Side-chain edits in an antibody Fv against a Chromobacterium MmcQ/YjbR protein

The starting design is an antibody Fv with no reliably predicted position on its target, an MmcQ/YjbR family DNA-binding protein from Chromobacterium. All structures and binding effects here are computed rather than measured, and may be mistaken.

Target: MLAAALLDDILASALALPGAEYDVKWGGARVASIGGKMFLICGGGALSYKVPDDDFLALSGLPGMRPAPYLARARWVQATSLEALGPDDIRRGVARSRELVLARLPKAQRLAWS

Starting design: VH: QVQLQESGPGLVKPSETLSLTCTVSGFVHTGYGIHWVRQAPGKGLEWLGVIFYQGVAFYNTPFTSRLTISVDTSKNQFSLKLSSVTAADTAVYYCARLFNYVLDHWGQGTLVTVSS VL: EIVLTQSPDFQSVTPKEKVTITCRASQSVHRDLHWYQQKPDQSPKLLIKHATTLVSGIPSRFSGSGSGTDFTLTINSLEAEDAATYYCQQLSRMPYTFGQGTKLEIK

Co-folded model of the target and the binder:
């Protein structure tokens, strides 16, 4: 289980990204989105975010990481502890998640937040 | 040019609520946060909390019961309310912008004195 | 909470000298350590971001080094205008914290 202070810090870093939107879903999960599409889920003492297809198996196999429940086909990973990845690695991964999600949005939205 | 300006009453009575406003101009992006930091006379800097443009706020632990930070995005105004103040809350209060993971712009600060 | 301890608390220095200020974190802050200068009756001004990166417009006599728990701000060839209080700050994990400050005065 990740510490609450770390969850708050990672969420704060996501909300500082251009075009980030915030919502609370599923009775308590804190979610950051771009163009209406999620790129970070923070809930249950864990963080979930999208990763590049080529990195999915390697990242989800690290200590403290796993395929995100219900989102593995979408290539989301979930961090449950900071054994292999540190806070900076997670922040970069979340920023990358935003870019991956943004890349699949309509062109007008991609240009607005690039 | 990004500018931040704190405003509010300079004198507050003990047990009342301290209310401050930070007005931000020169920046229209939605990817920033506003930190509140205070400095008691002759003392160091103390982080109070942060709010992001989306309205999500985080507070320093000693203040979670007394501090409320809010935003009115239509006016580009960020507000701080600190309840049940004492003389220990006398300080210069700063707002500062968090952008790209750093506090890159600070307001000039406003002194609030808690006195009878 | 991550405690940042600066050294020294105070230093009286001669112009043109090299000045070194240290900041030690009670646990790793990686590179999320920033340095500020505060002159009397002014707000803090960002000097160094992410431990080592000089902010645009800041004189090159300022530099920062370190990562993890041990950080250093260096002023090569001190100028009279550098008399100020210097703070380190971590933005690695909440609550965000500042060092206690280092006051530099010119002899």
């Amino acid at each position: 289980m990740l510490a609450a202070a770390l969850l708050d810090d990672i969420l704060a870093s996501a909300l500082a990204l251009p075009g980030a939107e915030y919502d609370v879903k599923w009775g308590g999960a804190r979610v950051a989105s771009i163009g209406g599409k999620m790129f970070l889920i923070c809930g249950g003492g864990a963080l979930s975010y999208k990763v590049p297809d080529d990195d999915f198996l390697a990242l989800s196999g690290l200590p403290g990481m796993r395929p995100a429940p219900y989102l593995a086909r979408a290539r989301w990973v979930q961090a449950t502890s900071l054994e292999a990845l540190g806070p900076d690695d997670i922040r970069r991964g979340v920023a990358r998640s935003r870019e991956l999600v943004l890349a699949r949005l309509p062109k007008a939205q991609r240009l607005a937040w690039s | 040019q990004v500018q931040l300006q704190e405003s509010g009453p300079g004198l507050v009575k003990p047990s009342e609520t301290l209310s401050l406003t930070c007005t931000v101009s020169g920046f229209v992006h939605t990817g920033y946060g506003i930190h509140w930091v205070r400095q008691a006379p002759g003392k160091g800097l103390e982080w109070l909390g942060v709010i992001f443009y989306q309205g999500v706020a985080f507070y320093n632990t000693p203040f979670t019961s007394r501090l409320t930070i809010s935003v009115d995005t239509s006016k580009n105004q960020f507000s701080l309310k600190l309840s049940s103040v004492t003389a220990a809350d006398t300080a210069v209060y700063y707002c500062a912008r968090l952008f790209n993971y750093v506090l890159d712009h600070w307001g000039q600060g406003t002194l609030v004195t808690v006195s009878s | 909470e991550i405690v940042l301890t600066q050294s020294p608390d105070f230093q009286s220095v001669t112009p043109k000298e090299k000045v070194t200020i240290t900041c030690r974190a009670s646990q790793s802050v990686h590179r999320d350590l920033h340095w500020y200068q505060q002159k009397p009756d002014q707000s803090p001004k960002l000097l160094i971001k992410h431990a080592t990166t000089l902010v645009s417009g800041i004189p090159s006599r300022f530099s920062g080094s370190g990562s993890g728990t041990d950080f250093t701000l260096t002023i090569n060839s001190l100028e009279a205008e550098d008399a100020a209080t210097y703070y380190c700050q971590q933005l690695s994990r909440m609550p965000y914290t500042f060092g206690q400050g280092t006051k530099l005065e010119i002899k």

Binder residues are marked VH or VL, and numbering runs sequentially along each chain, without an antibody numbering scheme. Each variant is made from the running best and compared with it.

Problem: VH Gln54, in CDR-H2, has no contacts that can be assigned in the starting design. What is the expected affinity change for the VH Gln54→Val variant?

Solution: A decrease. A long polar side chain becomes short and branched, but the variant cannot be placed reliably either, so contacts offer no explanation.

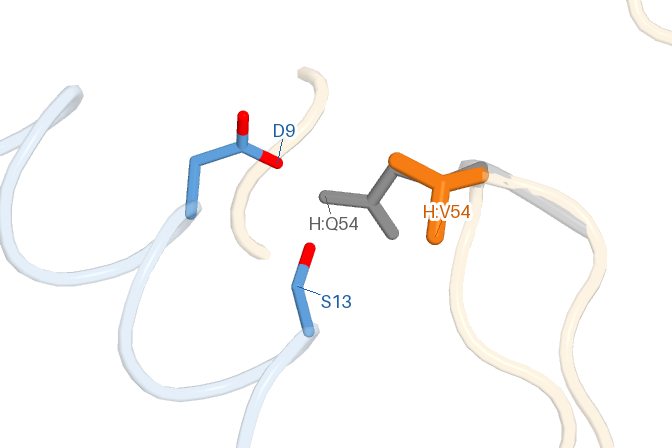
VH Gln54→Val near target Asp9 and Ser13, with the old side chain gray, the new one orange and target residues blue. Throughout, dashed lines are the polar contacts of just the one model drawn; only those that persist from model to model count as bonds in the text.

Problem: VH Val56 lies in the same loop, also without known partners. Could VH Gln54→Tyr + VH Val56→Leu give the binder a tighter hold on the target?

Solution: No, a looser hold is predicted. The added aromatic and aliphatic bulk leaves the binding position unresolved, and the starting design stays.

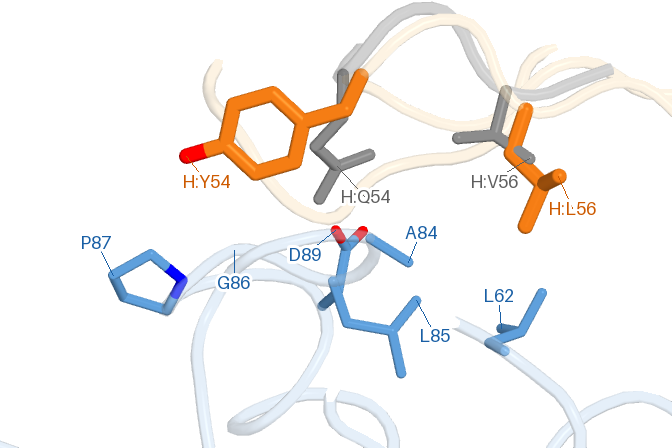
VH Gln54→Tyr + VH Val56→Leu, with target Leu62, Leu85, Pro87 and Asp89.

Problem: VH Gln54→Asn + VH Val56→Leu keeps the amide at the first position but shortens its reach. Does this leave binding unchanged?

Solution: No, predicted binding goes down, again without a dependable structure. Every variant so far removes VH Gln54, which suggests that the glutamine is useful, though the leucine may also cost something.

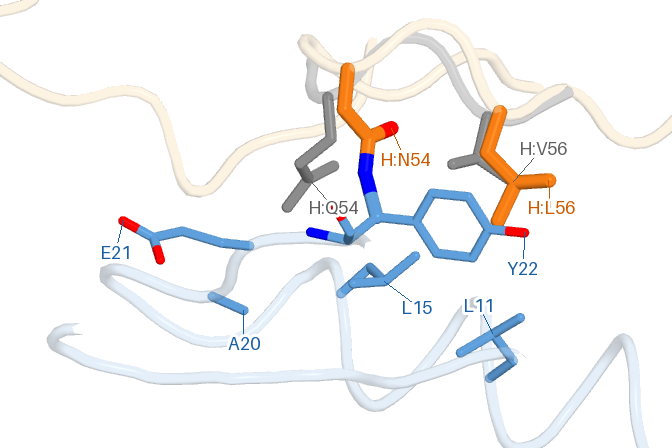
VH Gln54→Asn + VH Val56→Leu, with target Leu15, Ala20, Glu21 and Tyr22.

Problem: VH Tyr101 in CDR-H3 and VL Arg31 in CDR-L1 are large residues with no assignable contacts. What happens to binding when the binder carries VH Tyr101→Gln + VL Arg31→Ser?

Solution: Binding is predicted to improve, and the Fv now takes a defined position. VH Gln101 rests against target Leu17, while VL Ser31 has no consistent partner. The glutamine may fit better, or removing the arginine may relieve an obstacle. Both edits enter the running best.

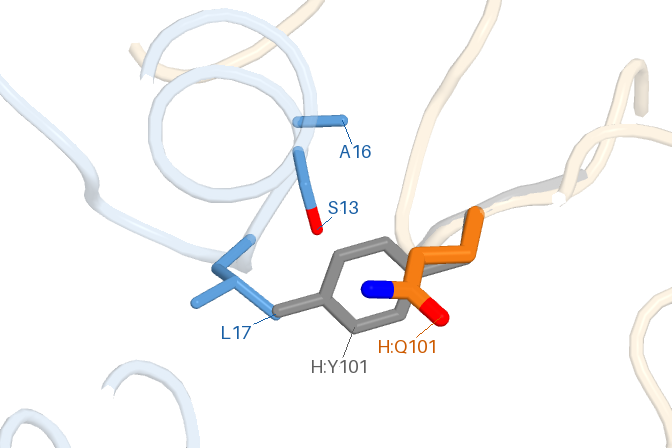
VH Tyr101→Gln, with target Ser13, Ala16 and Leu17.

Problem: VH Phe99 in CDR-H3 grazes target Ala16 and Pro18, and VL Ser92 in CDR-L3 just reaches target Asp88 and Arg91. Is VH Phe99→Arg + VL Ser92→Met tolerated without loss of affinity?

Solution: Yes, with predicted affinity about the same. VH Arg99 finds no lasting contact, but target Arg91 gains a hydrogen bond from the VL Met92 backbone and a salt bridge with VL Asp32. Meanwhile CDR-H3 loses packing against target Leu17 and Pro18. Gains and losses may cancel, and neither edit is kept.

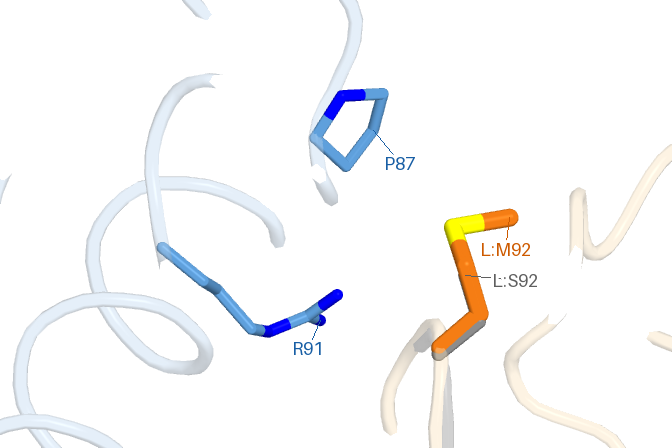
VL Ser92→Met, with target Pro87 and Arg91.

Problem: VH Leu98 in CDR-H3 lies against target Ala16, while VL His30 in CDR-L1 touches and hydrogen-bonds to target Asp88. Rate VH Leu98→Phe + VL His30→Asp: helps, hurts, or neutral?

Solution: It helps greatly in the prediction, and becomes the running best. VH Phe98 still meets target Ala16, VH Gln54 gains a hydrogen bond to the backbone of target Leu15, and VH Gln101 bonds to target Ser13. VL Asp30 sits against target Asp88, a normally unfavorable pairing of negative charges. Better seating of the VH loops may outweigh that, but this variant cannot divide the credit.

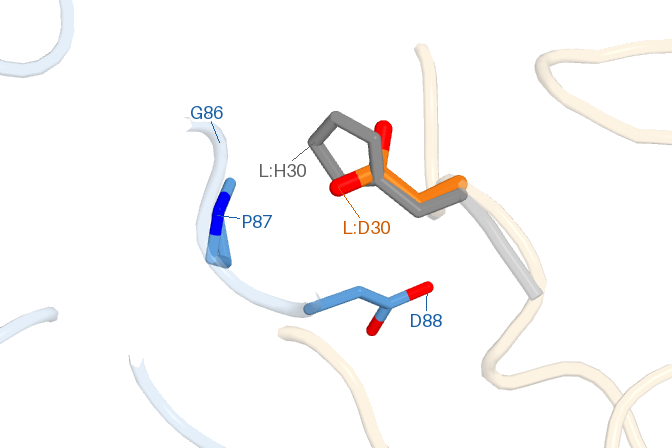
VL His30→Asp, with target Gly86, Pro87 and Asp88.

Problem: VH Gln54 now hydrogen-bonds to the target backbone at Leu15 and Ala20 and lies against target Leu15, Glu21 and Tyr22. VL Asp30 adjoins target Asp88. What affinity change is expected for VH Gln54→Asn + VL Asp30→Tyr?

Solution: A large predicted decrease, and the Fv loses its defined position. Asparagine may be too short to reach the target backbone, although the bulky tyrosine could also be responsible.

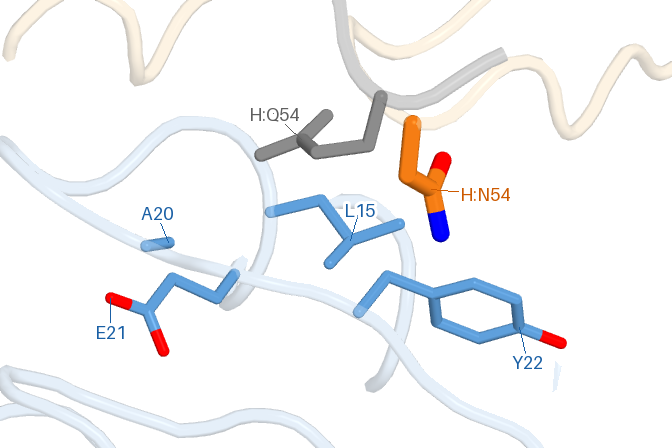
VH Gln54→Asn overlaid on the earlier pose, with target Leu15, Ala20, Glu21 and Tyr22.

Problem: VH His29 in CDR-H1 leans on target Trp113, and VH Phe52 in CDR-H2 covers target Ala12, Leu15 and Ala16. Could VH His29→Phe + VH Phe52→Tyr tighten the hold?

Solution: No, the modelled hold is far looser, with no trustworthy placement. Tyrosine would bring a hydroxyl onto a nonpolar helix face, where burial without a partner is costly. Losing the histidine may matter too.

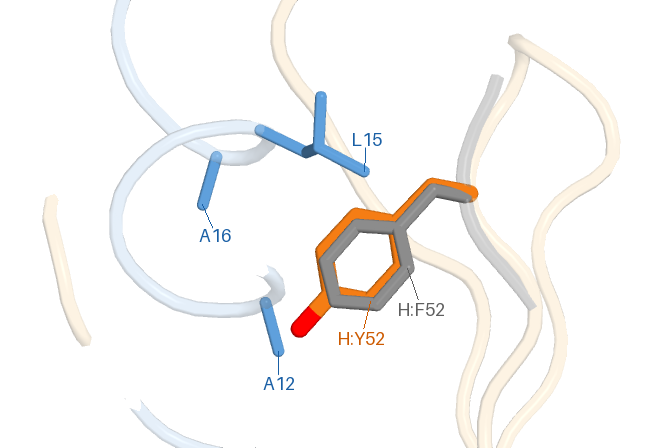
VH Phe52→Tyr, with target Ala12, Leu15 and Ala16.

Problem: VH Gly31 in CDR-H1 skims the target from Leu15 to Ala20, and VL Arg93 in CDR-L3 brushes target Asp9 and Pro87. Does VH Gly31→Leu + VL Arg93→Tyr leave binding unchanged?

Solution: No, computed binding falls sharply and the arrangement becomes uncertain. Glycine lets backbones approach closely, so there may be no room for leucine, though its effect is not separated from the tyrosine's.

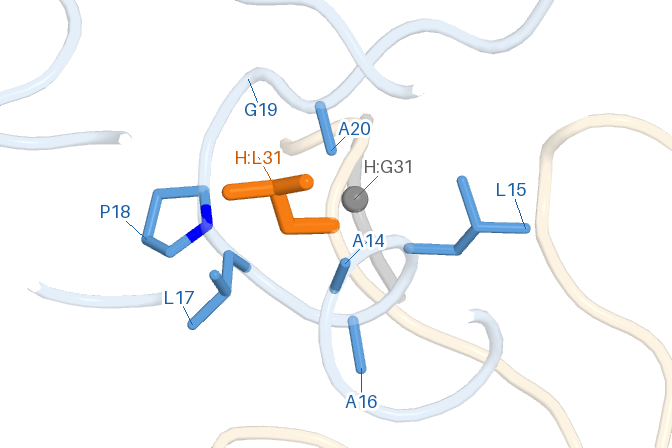
VH Gly31→Leu overlaid on the earlier pose, with target Ala14 through Ala20.

Problem: VL Asp30 presses against the like-charged target Asp88. What happens to binding when VL Asp30→Lys reverses its charge?

Solution: Binding is predicted to deteriorate. The lysine still touches target Asp88 but lies near the positive target Arg92, and VH Gln54 loses its hydrogen bond and packing with target Leu15. One repulsion seems to be traded for another, so a charge is best judged against all its neighbors.

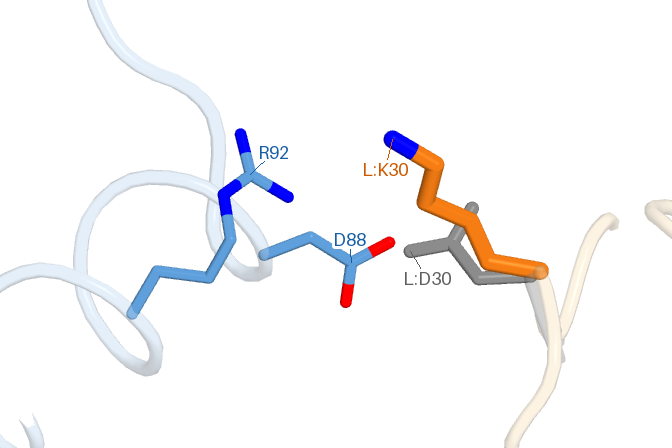
VL Asp30→Lys, with target Asp88 and Arg92.

Problem: VH Gly31 lightly touches the stretch where the target helix runs into a loop, Leu15 to Ala20. Is VH Gly31→Val alone tolerated without loss of affinity?

Solution: No, much predicted affinity is lost. The valine makes no stable contact. Although VH Tyr32 now meets target Pro18, VH Phe99 leaves it, VH His29 leaves target Trp113, and VH Asn100 loses its backbone hydrogen bond to target Ala16. A side chain here probably pushes the surfaces apart, which would fit the leucine result too.

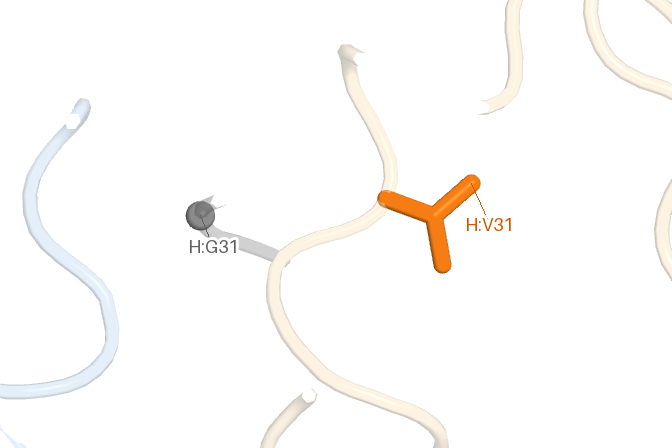
VH Gly31→Val, with no target residue in view.

Problem: VH Gln54 bonds to the target backbone at Leu15 and Ala20, and VH Asn100 in CDR-H3 pairs backbone to backbone with target Ala16. Does VH Gln54→Leu + VH Asn100→Leu help, hurt, or make no difference?

Solution: It hurts predicted binding badly, leaving no reliable placement. Leucine cannot make glutamine's side-chain hydrogen bonds, a plausible cause. The backbone bond at VH position 100 could survive in principle, but that edit might reshape the loop.

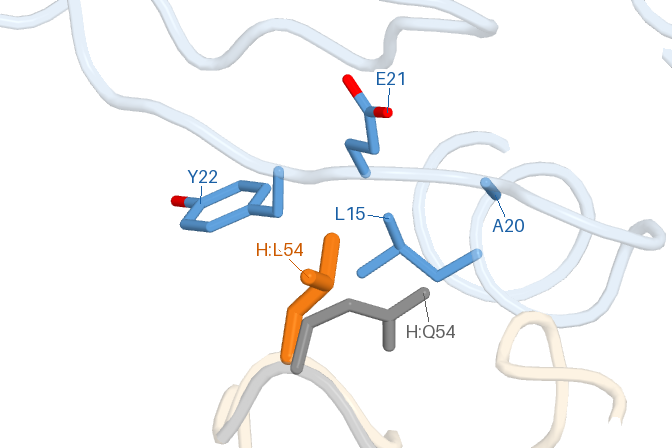
VH Gln54→Leu overlaid on the earlier pose, with target Leu15, Ala20, Glu21 and Tyr22.

Problem: VH Phe98 rests on target Ala16. What is the expected affinity change for VH Phe98→Leu, which restores the starting residue?

Solution: A decrease is expected. Leucine still reaches target Ala16, but the backbone hydrogen bond between that alanine and VH Asn100 disappears. This single edit isolates a benefit of the ring, which may brace CDR-H3 in a suitable shape.

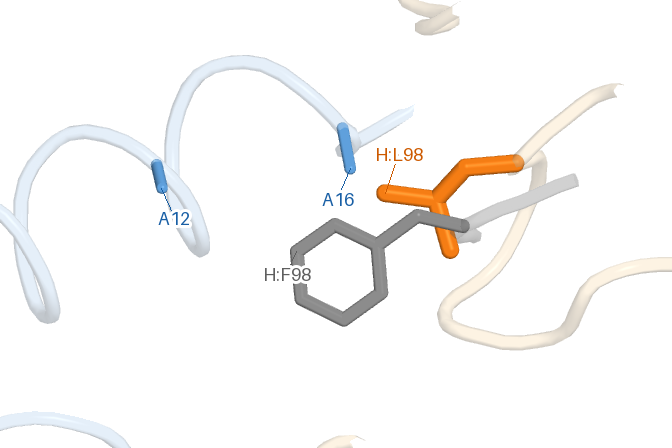
VH Phe98→Leu, with target Ala12 and Ala16.

Problem: VH Phe52 sits over target Ala12, Leu15 and Ala16, while VL Ser31 only grazes target Asp88. Could VH Phe52→Tyr + VL Ser31→Asn give a tighter hold?

Solution: No, the predicted hold is much looser, and contacts can no longer be assigned. Both variants containing VH Tyr52 fare poorly, which casts suspicion on the hydroxyl, though neither tests it alone.

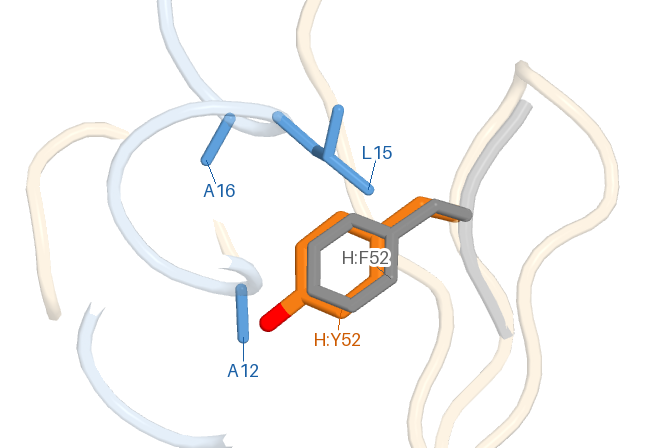
VH Phe52→Tyr beside target Ala12, Leu15 and Ala16.

Problem: In the running best, VH Phe99 lies against target Pro18. Does VH Phe99→Leu leave binding unchanged?

Solution: No, predicted binding goes up substantially, and this becomes the running best. Leucine keeps the proline contact, and VL Met94 gains packing against target Asp8. A smaller nonpolar side chain may let the Fv settle more snugly, although the modest contact change does not fully explain so large a gain.

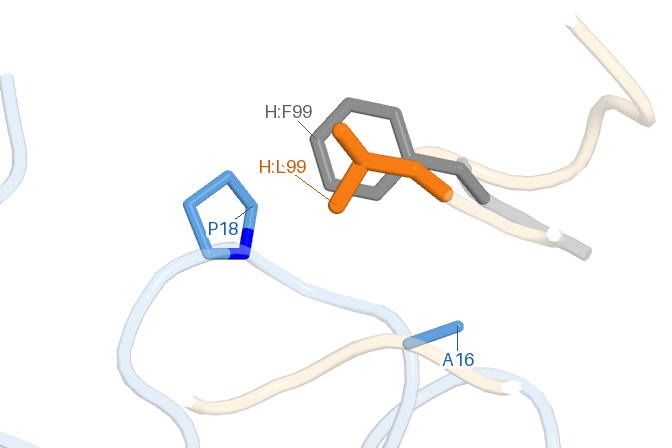
VH Phe99→Leu, with target Ala16 and Pro18.

Problem: VH Phe58 in CDR-H2 leans on target Asp8, and VL Arg93 just reaches target Asp9. What happens to binding with VH Phe58→Asn + VL Arg93→Gln?

Solution: Predicted binding stays roughly level, but the Fv sits differently. VH Asn58 grazes target Arg30, and VL Gln93 grazes target Ala4. Given that shift, the tie says little about whether the old side chains are dispensable in their original arrangement. The edits are not kept.

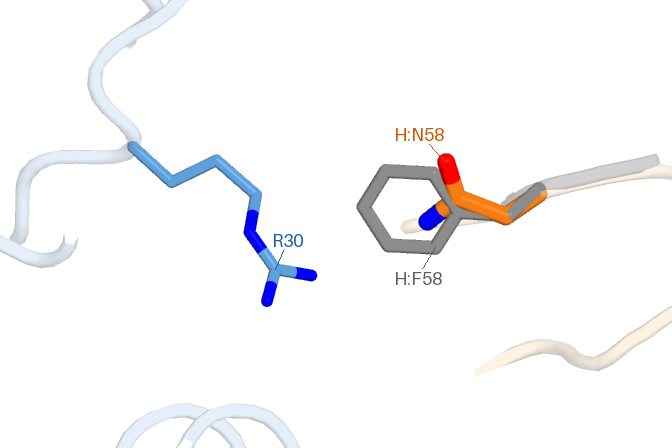
VH Phe58→Asn, with target Arg30.

Problem: VH Gln54 hydrogen-bonds to the target backbone at Leu15 and Ala20, and VH Gln101 to target Ser13. Is VH Gln54→Asn + VH Gln101→Ile tolerated without loss of affinity?

Solution: No, predicted affinity is lost. VH Asn54 retains only packing with target Tyr22, and VH Ile101 merely brushes target Ser13 and Ala16. Target Leu15 also loses its contacts with VH Tyr32 and VH Val56. The missing hydrogen bonds are the likely cost, with each edit's share unknown.

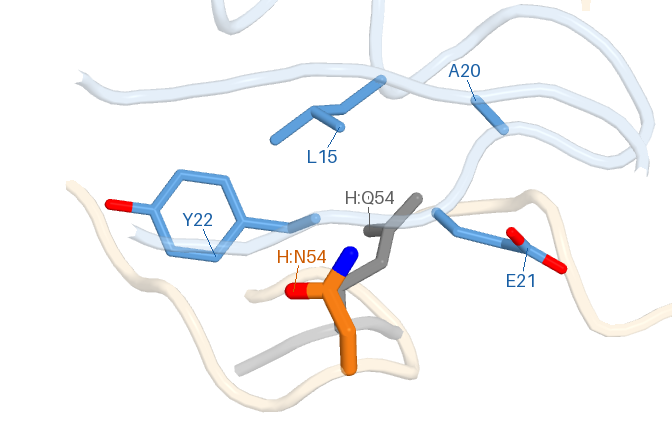
VH Gln54→Asn, with target Leu15, Ala20, Glu21 and Tyr22.

The best design overall carries VH Leu98→Phe + VH Phe99→Leu + VH Tyr101→Gln + VL His30→Asp + VL Arg31→Ser. It is predicted to bind far better than the start, with a confidently modelled interface.

Final design: VH: QVQLQESGPGLVKPSETLSLTCTVSGFVHTGYGIHWVRQAPGKGLEWLGVIFYQGVAFYNTPFTSRLTISVDTSKNQFSLKLSSVTAADTAVYYCARFLNQVLDHWGQGTLVTVSS VL: EIVLTQSPDFQSVTPKEKVTITCRASQSVDSDLHWYQQKPDQSPKLLIKHATTLVSGIPSRFSGSGSGTDFTLTINSLEAEDAATYYCQQLSRMPYTFGQGTKLEIK

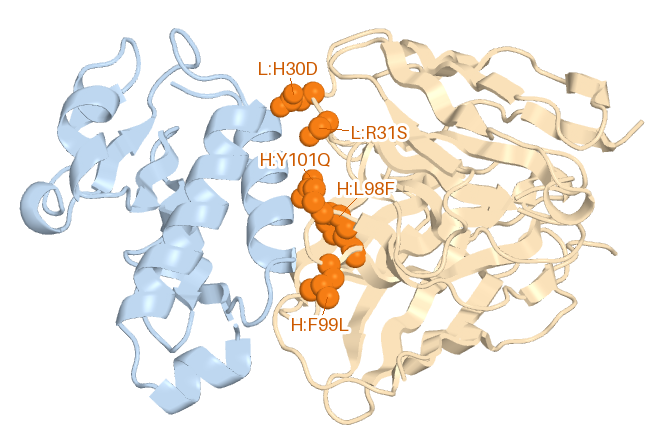
The whole final complex, with the target pale blue, the binder pale orange and side chains that differ from the start as orange spheres.

The predictions favor a binder that covers the target's helix face at Ala12, Leu15 and Ala16, and the adjoining Pro18, with nonpolar side chains: VH Phe52, VH Val56, VH Phe98 and VH Leu99. Size preferences are local, since phenylalanine beats leucine at VH 98 and the reverse holds at VH 99.

Around that patch, they favor hydrogen bonds. Glutamine at VH 54 has the length and polarity to reach the target backbone, VH Gln101 meets target Ser13, and the backbones of VH Thr30, VH Tyr32 and VH Asn100 pair with target Gly19, Leu15 and Ala16 respectively. Alongside them, VL Asp32 and the VL Ser92 backbone engage target Arg91, while VL Met94 meets target Asp8 and Asp9.

The predictions argue against adding bulk at VH Gly31, replacing VH Gln54, or putting lysine at VL 30, where aspartate does better despite the nearby target Asp88. On the weaker evidence of paired edits, they also favor keeping the ring at VH 52 free of a hydroxyl.